# An antibody interface on the BAZ1A bromodomain

The antibody Fv studied here covers a largely helical face of its target, the bromodomain of BAZ1A (UniProt Q9NRL2). Acidic and other polar side chains mingle there with exposed hydrophobic ones, while neighbouring loops supply positive charges. All structures and binding effects described are computed, and none has been measured.

Target sequence: GGVHELSAFEQLVVELVRHDDSWPFLKLVSKIQVPDYYDIIKKPIALNIIREKVNKCEYKLASEFIDDIELMFSNCFEYNPRNTSEAKAGTRLQAFFHIQAQKL

Starting Fv: VH: QVQLQESGPGLVKPSQTLSLTCTVSGTSIDHGYTWHWIRQHPGKGLEWIGSIYIAGGTEYNPSLKSLVTISADTSKNQFSLKLSSVTAADTAVYYCARGPYTYDNYYMDVWGQGTTVTVSS VL: DIQMTQSPSSVSASVGDRVTITCKASQSISSHVAWYQQKPGKAPEPLIYSASVLYSGVPSRFSGSGSGTDFTLTISSLQPEDFATYYCQQANSFPLTFGQGTKLEIK

Folding the sequences together gives this model.
Amino acid sequence: GGVHELSAFEQLVVELVRHDDSWPFLKLVSKIQVPDYYDIIKKPIALNIIREKVNKCEYKLASEFIDDIELMFSNCFEYNPRNTSEAKAGTRLQAFFHIQAQKL
Amino acid sequence: QVQLQESGPGLVKPSQTLSLTCTVSGTSIDHGYTWHWIRQHPGKGLEWIGSIYIAGGTEYNPSLKSLVTISADTSKNQFSLKLSSVTAADTAVYYCARGPYTYDNYYMDVWGQGTTVTVSS
Amino acid sequence: DIQMTQSPSSVSASVGDRVTITCKASQSISSHVAWYQQKPGKAPEPLIYSASVLYSGVPSRFSGSGSGTDFTLTISSLQPEDFATYYCQQANSFPLTFGQGTKLEIK
């Protein structure tokens, strides 16, 4: 908790957005382009929403922030088969996140 | 801080069903993690029993698959283990644990304290 | 199923010694190995994931290495609090399996 934690959340989200493998996660999946997505994924989330929550100080605990990021990855793995470009990007970005999250 | 706490009866009679519950605090169980049950027989090593990912599915140790059920109650922020037809061989310390949901890297970053279950007449 | 063979089963060592524990997987598991420390009467505590990444708060005298089938946990200078049982875990695929453990004792 505290001001240093909120600054660390902002820095981590920026690192994730800048990562080459962030492209599937930048914004919510389009229902028009992927009509069945929201039939399968019940708690959608994306980096732009997480970043907005950080900016609005909506995370009270580090665990809440971490949980939203992990939810983002688990949605990707639930919806996308293992061999897809989205799943591979998610695997690499999640590994990067796990290393960065140790600094929190 | 994320905490996991096992609960259930410490003594179970042979042929009965062992029922344990893991209560999770500090995080929501329906966020993107994998939740595990592990046991440790007296003086022995660790045996994975099974796992649940709340949105989709369960995985069970093949040696226990016909006997084990893992389920979740998101309204109580709990997940549970049922093991049917127990014998003395099921005497162990039972742990719940959490890890990331991934395709291929299921390490366990938070463990409960464990609860001892004895199967005896 | 992937078998994890841990060696040695026990080690008798003195404070200050360098201790090496190995774990061998029956098939390749990339770097998907975790290591745990367990003291008597306590739950296992995470030490290392992905073969070599230390959890926050784990002393730097602990290190891990390996990929594929052969993995090593090293304690560079043994301290009194390090006497415990150590387990490796393959995290790569279900069923998840653990090594049989290595008990580290005072010489």
């Amino acid at each position: 908790g505290g001001v240093h934690e909120l600054s660390a959340f902002e820095q981590l989200v920026v690192e994730l957005v800048r990562h080459d493998d962030s492209w599937p996660f930048l914004k919510l999946v389009s229902k028009i382009q992927v009509p069945d997505y929201y039939d399968i994924i019940k708690k959608p989330i994306a980096l732009n929403i997480i970043r907005e929550k950080v900016n609005k100080c909506e995370y009270k605990l580090a665990s809440e922030f971490i949980d939203d990021i992990e939810l983002m990855f688990s949605n990707c793995f639930e919806y996308n088969p293992r061999n897809t470009s989205e799943a591979k990007a998610g695997t690499r970005l999640q590994a990067f996140f796990h290393i960065q999250a140790q600094k929190l | 801080q994320v905490q996991l706490q096992e609960s259930g009866p410490g003594l179970v009679k042979p042929s009965q069903t062992l029922s344990l519950t893991c209560t999770v605090s500090g995080t929501s169980i329906d966020h993107g993690y994998t939740w595990h049950w592990i046991r440790q027989h007296p003086g022995k090593g660790l045996e994975w029993i099974g796992s649940i990912y709340i949105a989709g599915g369960t995985e069970y140790n093949p040696s226990l698959k016909s006997l084990v059920t893992i389920s979740a109650d998101t309204s109580k922020n709990q997940f549970s283990l049922k093991l049917s037809s127990v014998t003395a061989a099921d005497t162990a310390v039972y742990y719940c644990a959490r890890g990331p949901y991934t395709y291929d890297n299921y390490y366990m970053d938070v463990w409960g304290q464990g609860t001892t279950v004895t199967v005896s007449s | 199923d992937i078998q994890m063979t841990q060696s040695p089963s026990s080690v008798s060592a003195s404070v200050g010694d360098r201790v090496t524990i190995t774990c061998k997987a029956s098939q390749s598991i990339s770097s998907h190995v975790a290591w745990y420390q367990q003291k008597p009467g306590k739950a296992p505590e995470p030490l290392i994931y992905s073969a070599s990444v230390l959890y926050s708060g784990v002393p730097s005298r602990f290190s891990g290495s390996g990929s594929g089938t052969d993995f090593t946990l090293t304690i560079s200078s043994l301290q009194p609090e390090d006497f415990a049982t150590y387990y490796c875990q393959q995290a790569n695929s279900f069923p998840l399996t653990f090594g049989q453990g290595t008990k580290l004792e005072i010489k």

Numbering is sequential along each chain. Antibody residues are labelled heavy or light, and all others belong to the target. Each mutant is built from, and compared with, the best design so far, called the template.

## CDR-H2, CDR-H3 and the light chain

Scoring asparagine in place of heavy Ala55, together with threonine in place of heavy Pro100, suggests poorer predicted binding. In the template, the CDR-H2 alanine grazes Glu78 and the CDR-H3 proline rests against His98. The mutant cannot be placed reliably, and neither edit can be blamed alone.

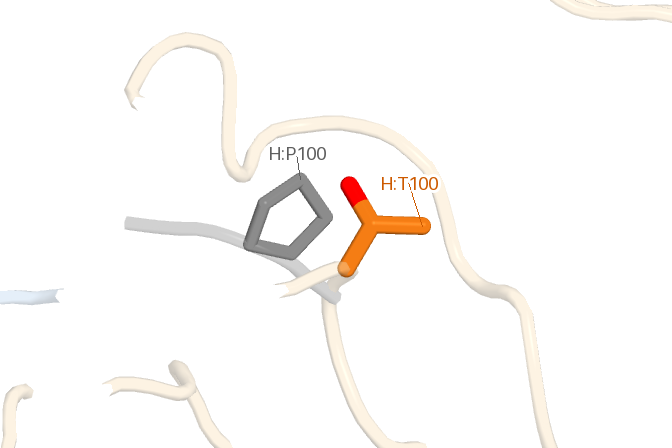
Threonine (orange) in place of heavy Pro100 (gray, overlaid from the template), with no target residue (blue elsewhere) near enough to draw. In every panel, a dashed line is a polar contact in that particular model; some don't hold up in repeat predictions, and the text doesn't count them.

Glycine in place of heavy Ala55 is evaluated with serine in place of light Tyr49, and the prediction is unfavorable. The framework tyrosine lightly brushes His98, Ile99 and Gln102. Losing its ring or loosening CDR-H2 could matter, but the mutant's uncertain placement leaves this open.

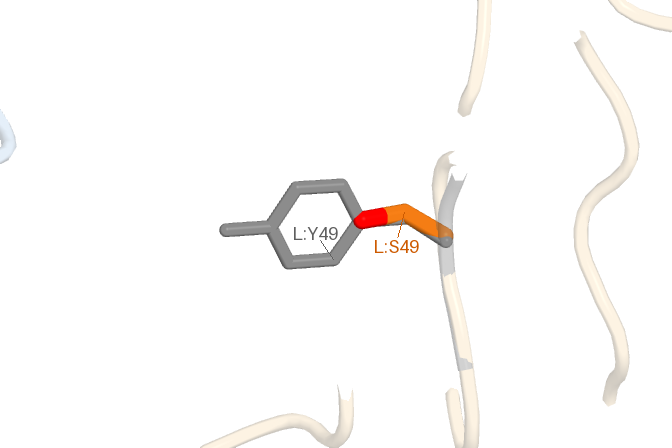
Serine in place of light Tyr49, with the template overlaid and no target residue within drawing range.

With serine in place of heavy Ala55 and tyrosine in place of light Val53, the modelled complex strengthens. The serine still only grazes Glu78, whereas the CDR-L2 tyrosine reaches hydrophobic Ile99 from a position that had no lasting contact. This packing may outweigh heavy Tyr53's lost contacts with Ser74 and Glu78, although neither edit is tested alone. Both enter the template.

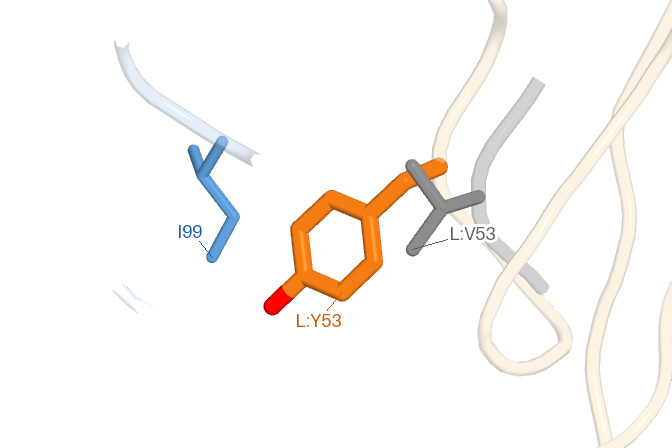
Tyrosine in place of light Val53, beside target Ile99.

## CDR-H1 and CDR-H3 against the helices

The mutant with alanine in place of heavy Tyr33 shows a large loss in predicted affinity. This CDR-H1 tyrosine hydrogen-bonds to Asp67 and lies against both Asp67 and Glu70. A methyl group replaces neither hydroxyl nor ring, which probably explains why no dependable binding arrangement emerges.

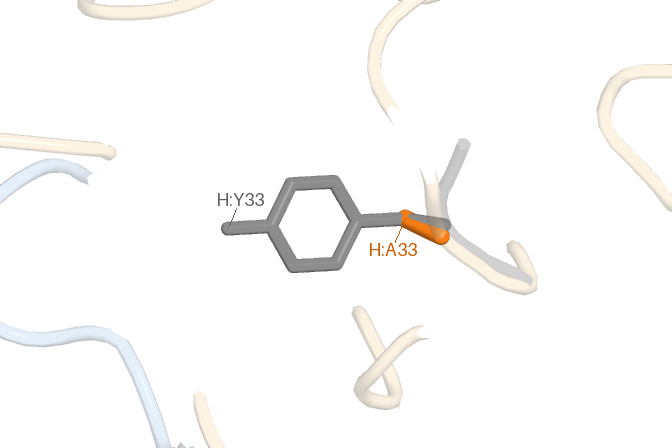
Alanine in place of heavy Tyr33, with the template overlaid and no target residue close enough to show.

Scoring arginine in place of heavy Tyr101 suggests much poorer binding in the model. The CDR-H3 tyrosine packs against Ser74 and Phe77 while its backbone hydrogen-bonds to Gln94. A flexible, charged side chain presumably suits this partly aromatic surface badly, and the mutant's position is uncertain.

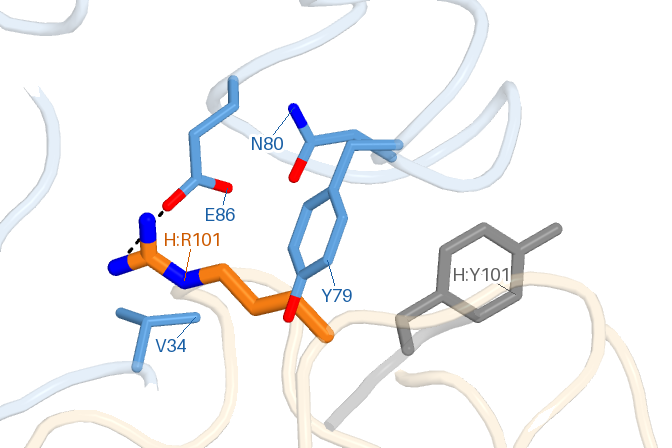
Arginine in place of heavy Tyr101, with the template overlaid, near target Val34, Tyr79, Asn80 and Glu86.

Tyrosine in place of heavy His31 is evaluated next, and the computed verdict is favorable. The larger CDR-H1 ring keeps the packing against Asp67 and Leu71 and extends to Lys43, plausibly covering this patch better. Elsewhere, heavy Tyr101 engages Glu78 and light Tyr53 reaches Gln102, while heavy Asp104 loses its salt bridge to Arg82 and light Ser56 its backbone bond to Gln102. The edit is kept.

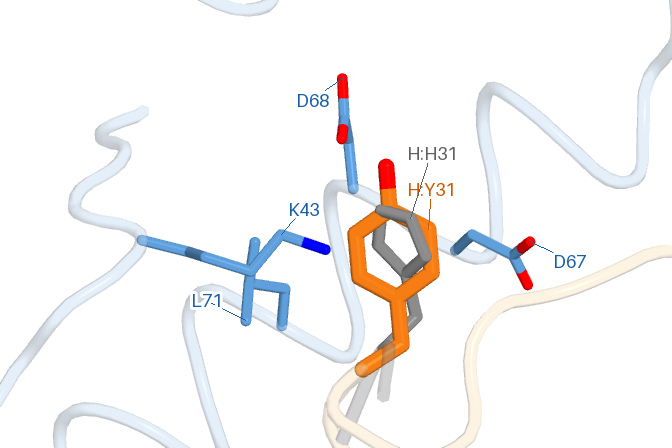
Tyrosine in place of heavy His31, among target Lys43, Asp67, Asp68 and Leu71.

Owing to tryptophan in place of heavy Pro100, the modelled complex weakens sharply. The proline's contact with His98 gives way to no trustworthy arrangement. Given that the earlier threonine mutant also fares worse, proline may matter for shaping CDR-H3 as well as for its compact fit.

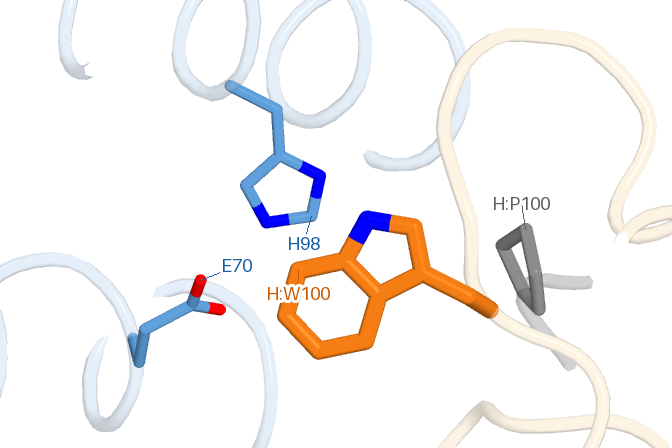
Tryptophan in place of heavy Pro100, with the template overlaid, near target Glu70 and His98.

## Around target Phe77 and Glu78

The mutant with arginine in place of heavy Gly57 shows a gain in predicted affinity. Neither residue contacts the target steadily from this CDR-H2 position, so contacts do not explain the result. Longer-range attraction to the acidic surface is one possibility. The arginine joins the template.

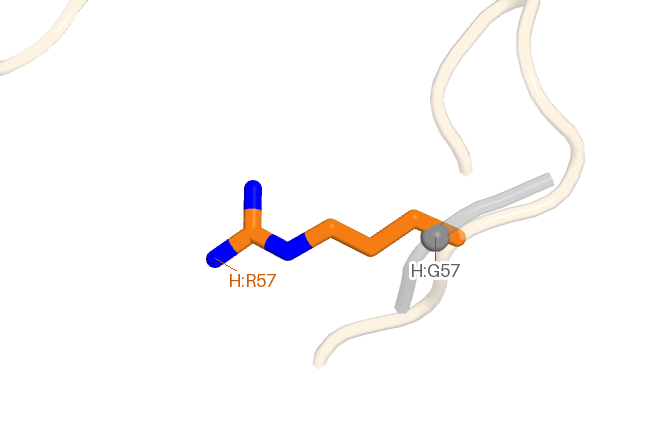
Arginine in place of heavy Gly57, with no target residue near enough to draw.

Scoring tryptophan in place of heavy Ile54 points to poorer predicted binding. Where isoleucine merely skims Glu78, the indole packs against Ser74 and Glu78, and CDR-H1 gains contacts with Asp68 and Ser74. However, heavy Ser55 loses a hydrogen bond to Glu78, heavy Tyr101 its packing there, and heavy Tyr103 its bond to the Phe77 backbone. The bulky ring may gain contact at its neighbours' expense.

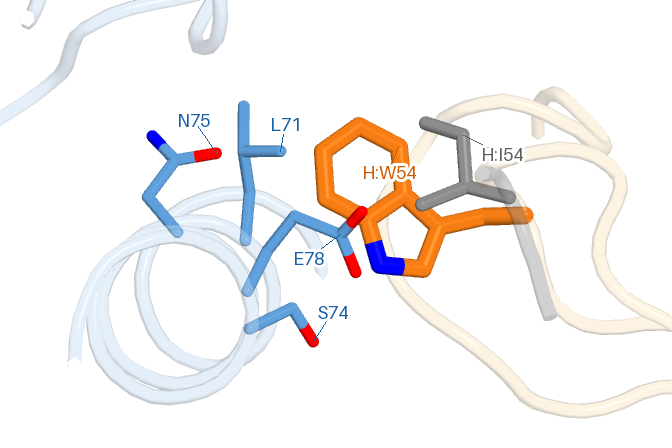
Tryptophan in place of heavy Ile54, facing target Leu71, Ser74, Asn75 and Glu78.

Tyrosine in place of heavy Ile54 is evaluated with threonine in place of heavy Tyr103, and the prediction is favorable. The new tyrosine lies across Leu71, Ser74 and Glu78, hydrogen-bonding to Asn75 and the backbones of Ser74 and Asn75. In CDR-H3, threonine gives up bonds to the Phe77 and Asn80 backbones and packing against Arg82. It retains the Phe77 packing and its backbone bond to Arg82, and adds a hydrogen bond to Thr91.

Around Glu78, heavy Arg57 now forms a salt bridge, and heavy Ser55 and heavy Tyr101 gain contacts. This richer polar network may explain the result, but the credit cannot be divided. Both edits are carried forward.

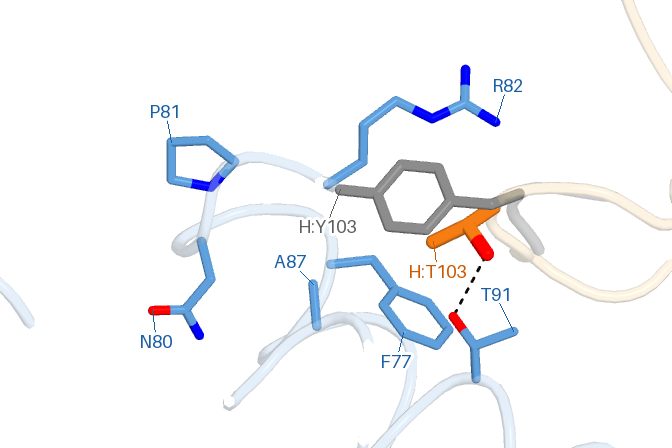
Threonine in place of heavy Tyr103, with target Phe77, Asn80, Arg82 and Thr91 among its neighbours.

## CDR-H1 along the helix bearing target Asp67

Owing to valine in place of heavy Gly32, the predicted complex weakens greatly. The glycine sits just within reach of Glu70, Leu71 and Ser74, and the mutant finds no convincing placement. A branched side chain may crowd the helix or disfavor a backbone shape that glycine allows.

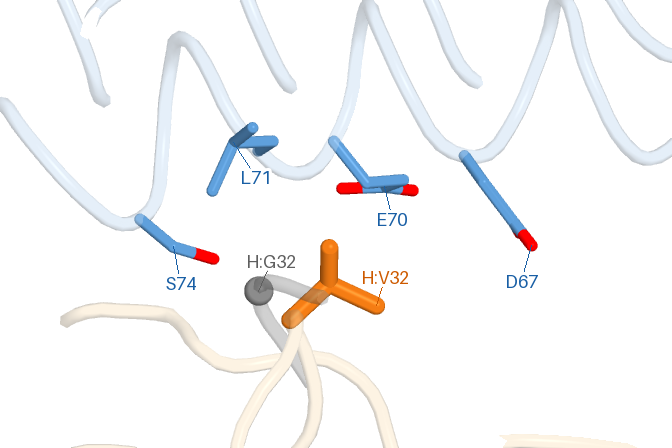
Valine in place of heavy Gly32, with the template overlaid, near target Asp67, Glu70, Leu71 and Ser74.

The mutant with histidine in place of heavy Thr27 gains in computed affinity. Histidine preserves the hydrogen bond to Asp67 and adds packing against it, a plausible advantage of a polar ring. Heavy Tyr31 shifts from Asp67 toward Lys43 and Asp68, and the heavy Tyr33 backbone bonds to Ser74, while the light chain loses some contact with Gln102. This mutant becomes the template.

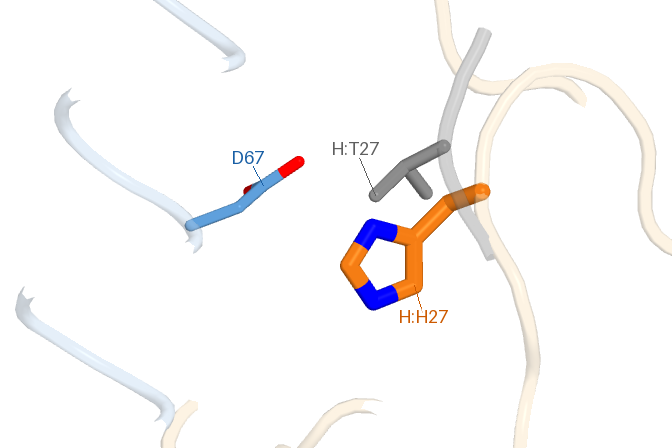
Histidine in place of heavy Thr27, beside target Asp67.

## CDR-H3 beside target Gln94 and His98

Scoring methionine in place of heavy Tyr107 suggests essentially unchanged predicted binding. The tyrosine's hydrogen bond and packing with His98 disappear, as does light Tyr53's contact with Gln102, and methionine finds no stable partner. New hydrogen bonds from heavy Thr102 to Gln94 and light Tyr49 to Gln102 may compensate. The template keeps its tyrosine.

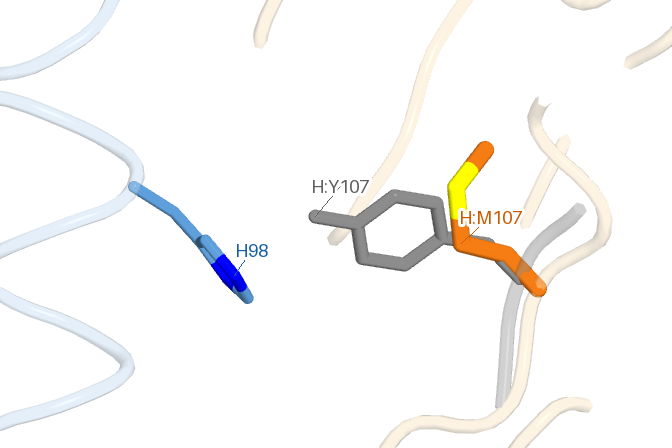
Methionine in place of heavy Tyr107, near target His98.

Arginine in place of heavy Thr102 is evaluated, and the prediction is strongly unfavorable. Threonine simply rests against Gln94, whereas arginine packs against and hydrogen-bonds to both Gln94 and His98. Meanwhile, heavy Tyr101 loses its bond to the Glu78 backbone, heavy Tyr107 its packing with His98, and light Tyr53 its packing with Gln102. The long side chain may disturb the surrounding fit, though contacts hardly account for so large an effect.

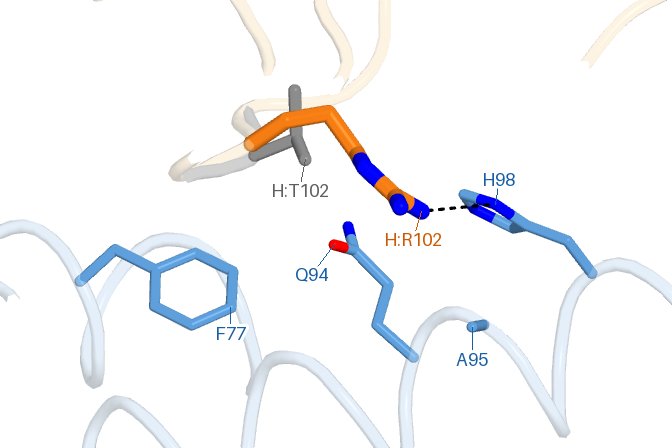
Arginine in place of heavy Thr102, among target Phe77, Gln94, Ala95 and His98.

## The interface as a whole

The best design combines heavy His27, Tyr31, Tyr54, Ser55, Arg57 and Thr103 with light Tyr53. Its interface is confidently modelled, and it is predicted to bind far better than the starting Fv.

Final Fv: VH: QVQLQESGPGLVKPSQTLSLTCTVSGHSIDYGYTWHWIRQHPGKGLEWIGSIYYSGRTEYNPSLKSLVTISADTSKNQFSLKLSSVTAADTAVYYCARGPYTTDNYYMDVWGQGTTVTVSS VL: DIQMTQSPSSVSASVGDRVTITCKASQSISSHVAWYQQKPGKAPEPLIYSASYLYSGVPSRFSGSGSGTDFTLTISSLQPEDFATYYCQQANSFPLTFGQGTKLEIK

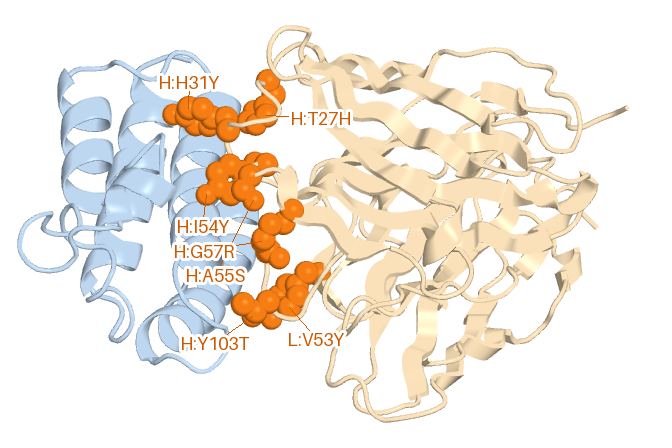
The final complex, with the target pale blue, the antibody pale orange and side chains that differ from the start as orange spheres.

The predictions favor aromatic side chains that also hydrogen-bond along the target helix from Asp67 to Glu78. Heavy Tyr33 and Tyr101 appear to anchor the interface, and heavy His27 and Tyr31 extend it. Near Glu78, they favor a positive charge at heavy position 57. Support for heavy Tyr54 and Ser55 in that region, for the small polar heavy Thr103 near Thr91, and for light Tyr53 against Ile99 comes only from paired edits. Heavy position 107 tolerates methionine.

The predictions also favor keeping heavy Gly32, Pro100 and Thr102 compact and unchanged. They argue against removing the anchoring tyrosines, and against tryptophan at heavy position 54 or arginine at heavy position 102, where added contacts come with losses among the neighbours.